The starting design is a nanobody set against an HTH merR-type domain-containing protein, or possibly one domain of it.

Target: MTLGREVEGVIWMTVREAAAFTGRRVDTIYSWERRGLLTDPRRDEHGRRIYRQQQIADVEFAVRERAKRILNRQAA

Starting nanobody: QVQLQESGGGLVQAGGSLRLSCAASGGDMEFYAFGWFRQAPGKEREFVAASSEILGKTYYADSVRGRFTISRDNAKNTVYLEMNSLKPEDTAVYYCAAGISSYNLGRRASDYKFWGQGTQVTVSS

Predicted starting complex, target first:
């Protein structure tokens, strides 16, 4: 599976690729943009917004960790 | 986008105390870790302290451990740095910074995407 593209040793992903990479819906990735969780996009040769893979992974991790905290509180 | 504004800096005698505030707005604040950095004249910006509520972690530079305390008031979207037992070497411009809470987030300025304008702290001997 090849998601994203490498530029100078860094993997960049479109919104659709980020959705596939994280297993999230495209609308979820768009919501991250609106909420200020995804920033500093570049544009690819087709004008599509691309983000560093590491930024996508970091946001997904933060969302997952928050969800775990909510579930832990409810279990108590 | 996240916006940060520091306040509470000033002049204080050695041994004294000072509390810095960082008002945060924009974005979804609970997903951010907040950090304090400082820069003295002629020196590189250095890490002071950071906190991530999501990760339940706090970090301090060795030079301030036991003297400085970072805390957060989520109701006010404000991060604090309580500085006690101040020394002349603590003199610097103090910056508030924010970055997404990730397992890699730590002591490096490059881990933080949003920055305030800074507040001067001067500790006289």

No experiments were used: every structure and binding effect here is a computational prediction. Residues are numbered sequentially along each chain, not by an antibody scheme.

The nanobody sits mainly against one target helix. In CDR1, Phe31 nestles among the target's Arg35, Leu37, Ala62, Val63 and Arg66, while Asp28 and Glu30 pair with arginines. CDR2 meets the target's Phe61, Glu65, Arg66 and Arg69, and CDR3 covers its Leu37, Asp58, Val59 and Phe61. All mutations are in the nanobody, and each design is compared with the parent sequence, the best one so far.

Problem: Are Asp28 to Glu and Ile54 to Leu likely to strengthen binding?

Solution: Yes, the prediction improves, and this becomes the parent sequence. Glu28 keeps the salt bridge to the target's Arg35. Leu54 retains target contacts with Glu65 and Arg66 and adds Ala62, so it may fit the helix more fully, though either mutation could be responsible.

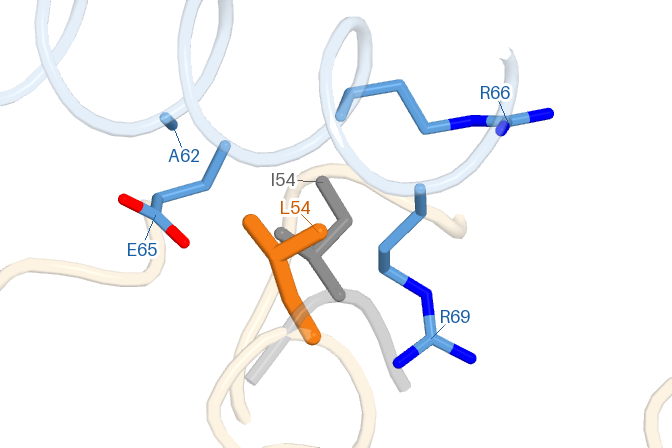
Ile54 to Leu, with the old side chain gray, the new one orange, and target Ala62, Glu65, Arg66 and Arg69 blue. Only one of the repeated predictions is pictured each time, with dashes for its possible hydrogen bonds; the text follows the consensus of the predictions, so the two can differ.

Problem: Do Leu54 to Ile and Leu55 to His reduce affinity for the target?

Solution: Yes, predicted affinity falls sharply. Ile54 trades the target's Arg66 for Phe61. His55 still touches Phe61, but is more polar than leucine and may suit that ring less. New salt bridges elsewhere do not compensate.

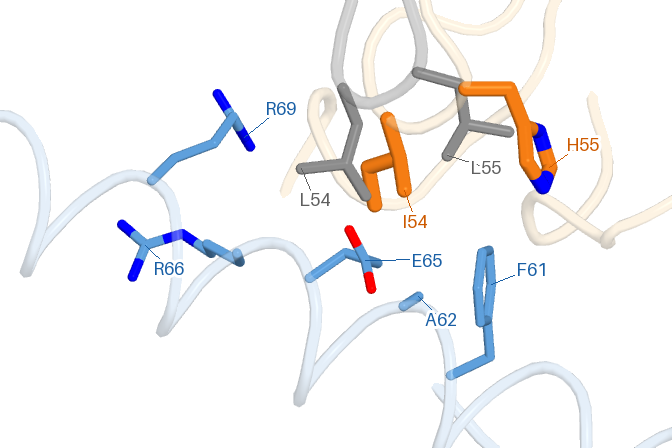
Leu54 to Ile and Leu55 to His, near target Phe61, Ala62, Glu65 and Arg66.

Problem: With Phe31 to Ser and Tyr103 to Trp, does the nanobody hold on as well as before?

Solution: No, it is predicted to hold far less well, and no reliable placement emerges. Small, polar serine probably cannot cover the target's Leu37, Ala62 and Val63 as Phe31 does. A bulkier ring at 103, beside the target's Phe61, may also interfere.

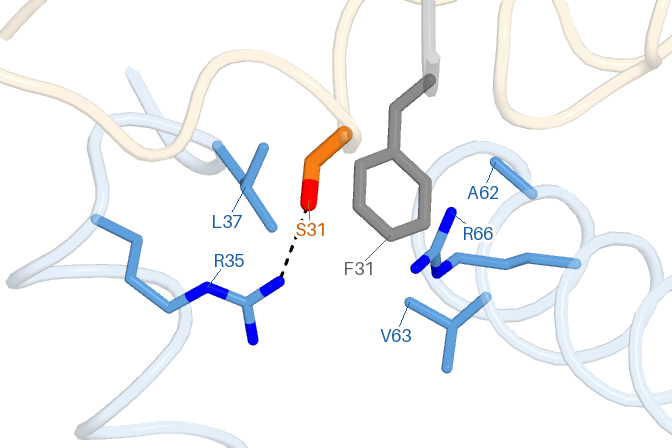
Phe31 to Ser, with target Leu37, Ala62, Val63 and Arg66.

Problem: Are Glu53 to Asp and Leu54 to Ile likely to strengthen binding?

Solution: No, they are predicted to weaken it. Asp53 keeps the backbone hydrogen bond to the target's Arg69, and Ile54 adds another. However, Ile54 again loses the target's Arg66, suggesting that leucine's shape fits better.

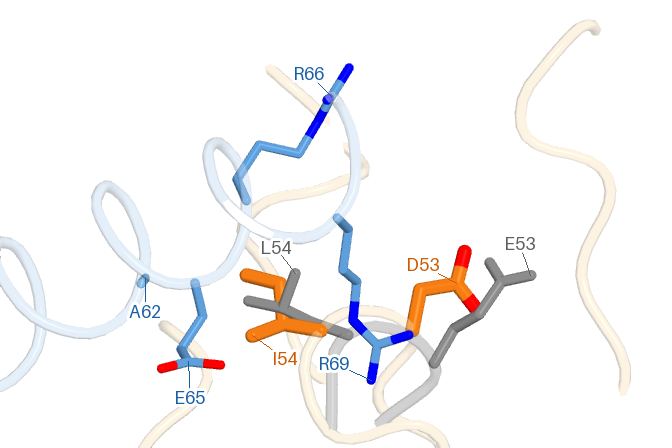
Leu54 to Ile and Glu53 to Asp, near target Ala62, Glu65, Arg66 and Arg69.

Problem: Do Phe31 to Trp and Ser102 to Asn reduce affinity?

Solution: Yes, computed affinity drops steeply, and the model cannot settle on a binding position. Tryptophan may be too large for the target patch around Leu37 and Ala62, or asparagine may disturb the spot where Ser102 meets the target's Asp58.

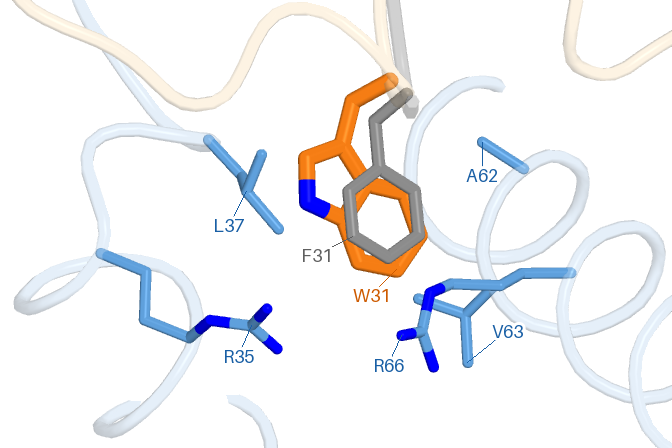
Phe31 to Trp, with target Leu37, Ala62, Val63 and Arg66.

Problem: With Gly56 to Asp and Asn104 to Arg, does the nanobody hold on as well?

Solution: Yes, and even better in the model, so both mutations join the parent sequence. Gly56 has no lasting contact, whereas Asp56 forms a salt bridge with the target's Arg69. Asn104 only grazes the target's Gln54, whereas Arg104 lies against it and pairs with Asp58. The nanobody's Lys113 also pairs with target Asp40. Matching charges at the rim plausibly explains the gain.

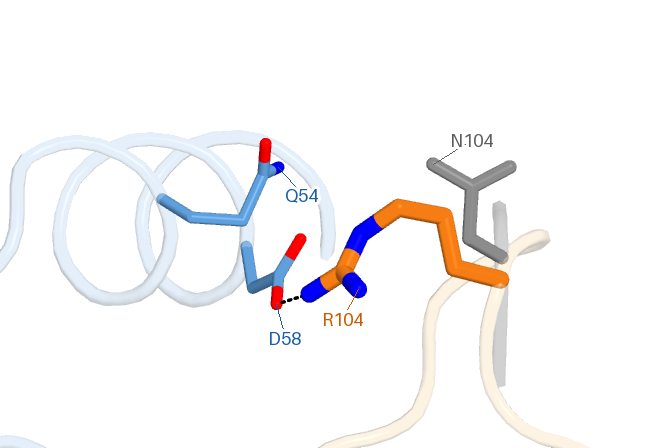
Asn104 to Arg, with target Gln54 and Asp58.

Problem: Are Ser101 to Thr and Tyr103 to Pro likely to strengthen binding?

Solution: Yes, stronger binding is predicted, and both are carried forward. Thr101 only brushes the target, as serine does. Tyr103 makes little contact with the target's Phe61 in the parent sequence, but Pro103 rests against it and may stiffen the loop. Leu55 and Lys113 gain contacts with target Glu65 and Thr39 respectively, while Tyr32 loses its hydrogen bond to the target's Gly36 backbone.

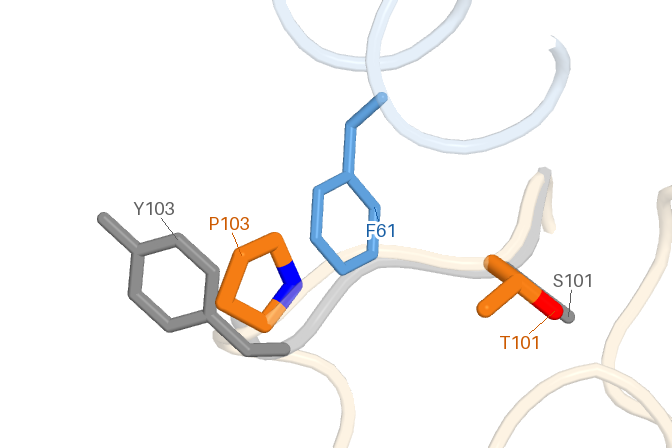
Ser101 to Thr and Tyr103 to Pro, with target Phe61.

Problem: Do Tyr32 to Leu and Leu55 to Ile reduce affinity?

Solution: Yes, predicted affinity decreases. Ile55 preserves the contacts with the target's Phe61 and Glu65. Leu32, however, no longer reaches the target's Leu37, making the missing aromatic ring the likelier cause.

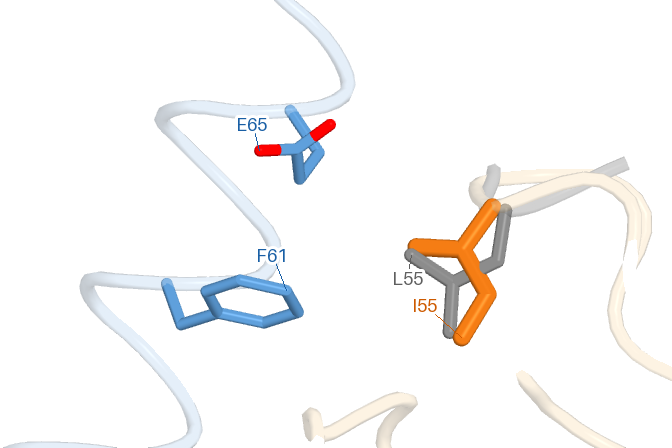
Leu55 to Ile, with target Phe61 and Glu65.

Problem: With Glu53 to Asp and Leu54 to Trp, does the nanobody hold on as well?

Solution: No, its modelled hold is much weaker. Asp53 keeps a salt bridge to the target's Arg69 but loses the backbone hydrogen bond. Trp54 leaves the target's Ala62 for Arg69, and Leu55 loses target Glu65. The large ring may prevent CDR2 from seating closely.

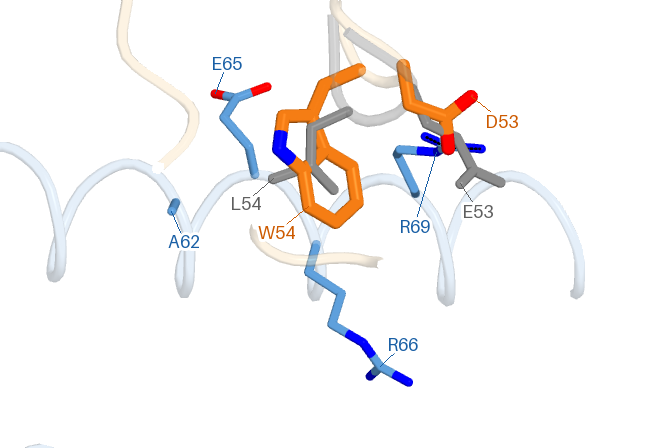
Leu54 to Trp and Glu53 to Asp, near target Ala62, Glu65, Arg66 and Arg69.

Problem: Are Leu55 to Asn and Ile100 to Phe likely to strengthen binding?

Solution: No, they are expected to weaken it greatly. Polar Asn55 gives up leucine's contacts with the target's Phe61 and Glu65. Phe100 adds target Leu37 and Asp58 to the Val59 and Ala62 that isoleucine touches, but this wider coverage either fails to compensate or itself causes crowding.

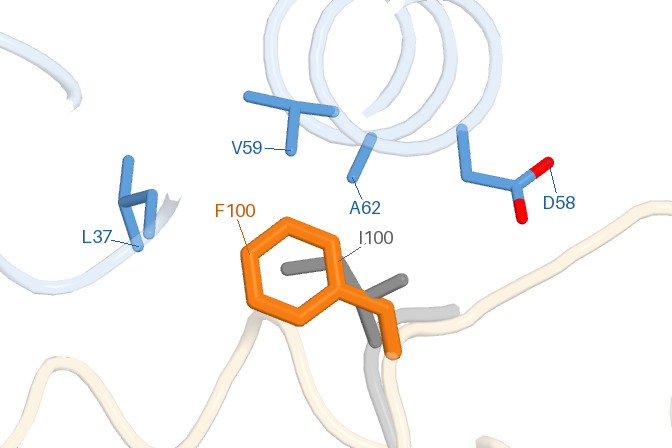
Ile100 to Phe, with target Leu37, Asp58, Val59 and Ala62.

Problem: Do Phe31 to Ala and Thr101 to Ile reduce affinity?

Solution: Yes, predicted affinity falls a long way, leaving no trustworthy binding position. Alanine, like serine, probably leaves the target's hydrophobic patch unfilled. Threonine at 101 only skims the target's Asp58, Phe61 and Ala62, and the effect of enlarging it cannot be separated out.

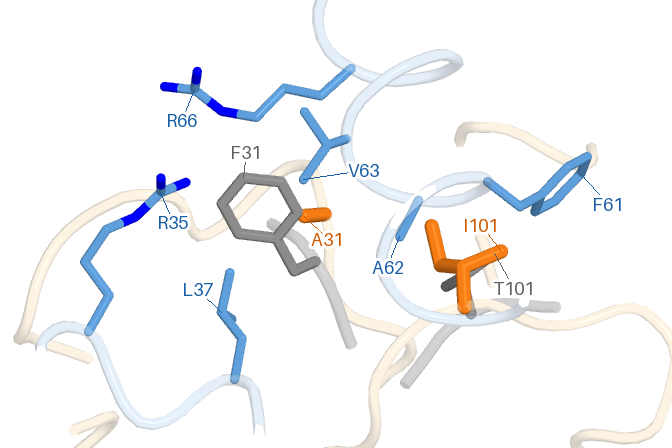
Phe31 to Ala and Thr101 to Ile, near target Leu37, Phe61, Ala62 and Val63.

Problem: With Tyr32 to His and Ile100 to Pro, does the nanobody hold on as well?

Solution: No, the predicted hold is far poorer and the placement uncertain. Tyr32 covers the target's Leu37, and Ile100 its Val59 and Ala62. Histidine offers less nonpolar surface, while proline has less reach and may bend CDR3.

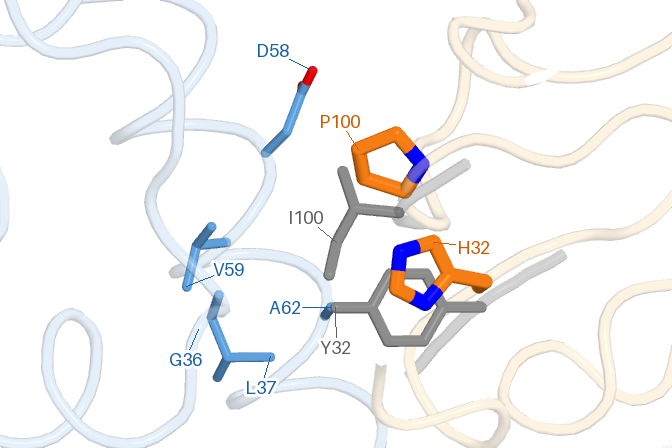
Ile100 to Pro and Tyr32 to His, near target Leu37, Val59 and Ala62.

Problem: Are Phe31 to Met and Pro103 to Lys likely to strengthen binding?

Solution: No, the predicted effect is about neutral, so the parent sequence stays. Met31 keeps the target's Leu37, Ala62, Val63 and Arg66, suggesting that an aromatic ring is unnecessary here. Lys103 still meets the target's Phe61, perhaps through its hydrocarbon stem.

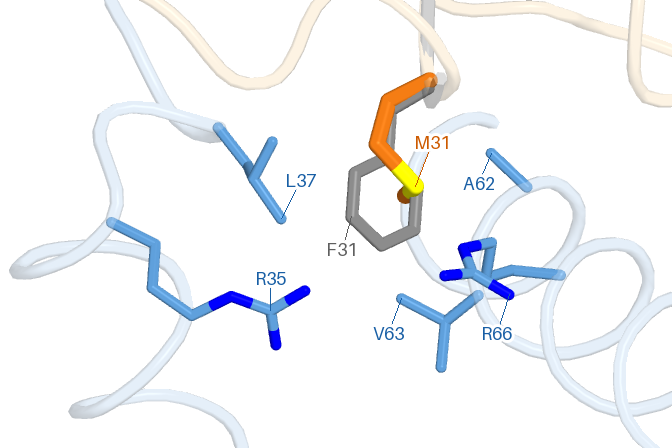
Phe31 to Met, with target Leu37, Ala62, Val63 and Arg66.

Problem: Do Glu28 to Asp and Arg104 to Lys reduce affinity?

Solution: Yes, computed affinity drops markedly, although both charges are preserved. Asp28 loses the target's Arg35, and Lys104 loses its Gln54 and Asp58. Reach and geometry seem to matter, but aspartate does pair with Arg35 in the starting design, so its length is not the whole explanation.

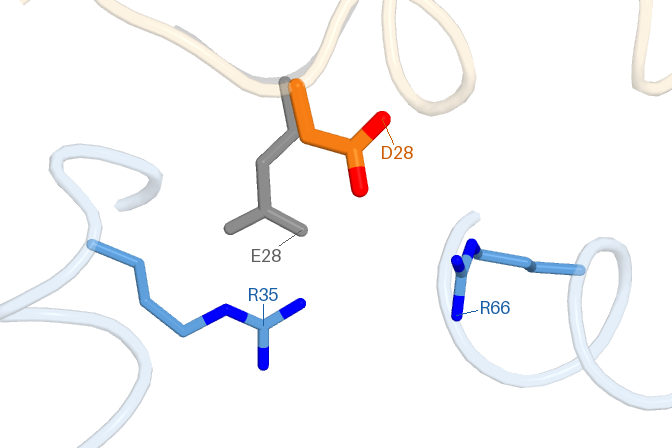
Glu28 to Asp, with target Arg35 and Arg66.

Problem: With Tyr32 to Trp and Ile100 to Asp, does the nanobody hold on as well?

Solution: No, it is predicted to hold much less well, with no dependable placement. Asp100 would put a negative charge against the target's nonpolar Val59 and Ala62, near acidic Asp58. Trp32 may also be too bulky beside the target's Leu37.

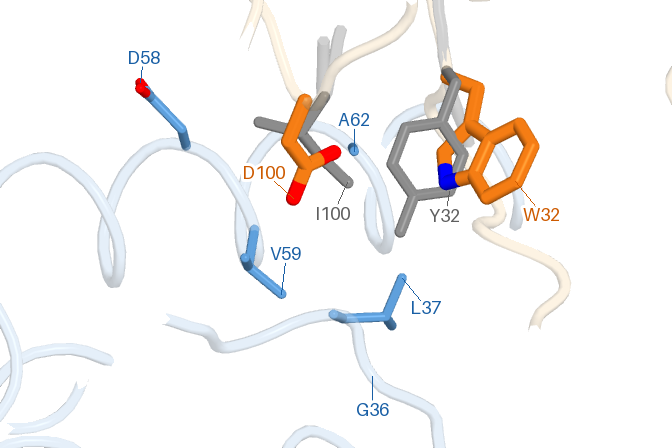
Ile100 to Asp and Tyr32 to Trp, laid onto the earlier design's pose near target Leu37, Asp58, Val59 and Ala62.

Problem: Are Phe31 to Leu and Gly99 to Val likely to strengthen binding?

Solution: Yes, predicted binding improves, and both are kept. Leu31 retains the target's Leu37, Ala62 and Arg66 but loses Val63. Val99, like glycine, makes no lasting target contact, though it could steady CDR3. Glu28 takes over Glu30's salt bridge to the target's Arg66, while Leu55 and Arg104 each lose a contact. These contacts do not clearly explain the gain.

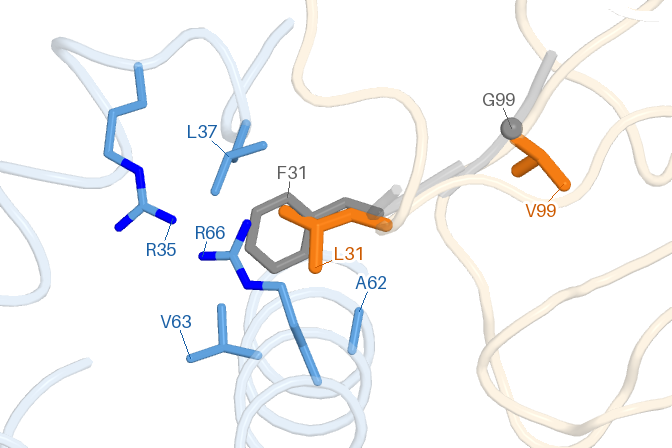
Phe31 to Leu and Gly99 to Val, with target Leu37, Ala62, Val63 and Arg66.

This last design is the best overall, with a confidently modelled interface and far better predicted binding than the start. It carries Glu28, Leu31, Leu54, Asp56, Val99, Thr101, Pro103 and Arg104.

Final nanobody: QVQLQESGGGLVQAGGSLRLSCAASGGEMELYAFGWFRQAPGKEREFVAASSELLDKTYYADSVRGRFTISRDNAKNTVYLEMNSLKPEDTAVYYCAAVITSPRLGRRASDYKFWGQGTQVTVSS

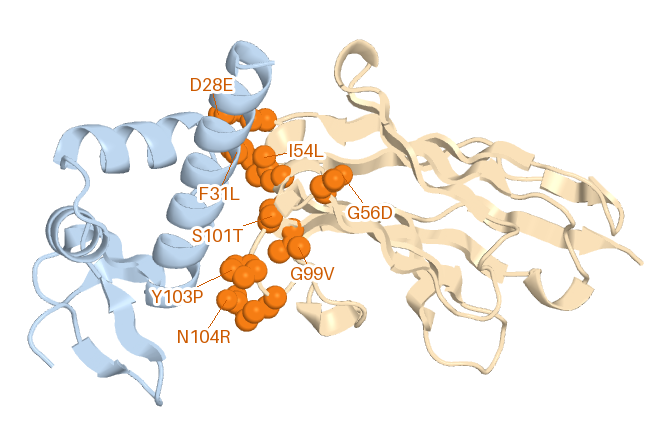
The final complex, with the target pale blue, the nanobody pale orange, and side chains that differ from the start as orange spheres.

For this target, the predictions favor moderately sized hydrophobic side chains over Leu37, Val59, Phe61 and Ala62. On the nanobody, that means leucine, methionine or phenylalanine at 31, leucine at 54 and 55, and isoleucine at 100. Tyrosine suits 32, and proline suits 103, where lysine also seems tolerated.

Around this core, they favor complementary charges: glutamates at 28, 30 and 53 facing the target's Arg35, Arg66, Arg69 and Arg73, and Lys113 facing its Asp40. Asp56 and Arg104 improve the prediction together, although their salt bridges are not evident in the final model.

The predictions argue against very small residues at 31, tryptophan at 31, 32 or 54, polar residues at 55, and proline or aspartate at 100. They also caution against assuming that a like-for-like charge swap is harmless. Because the mutations come in pairs, each single-position preference remains an inference.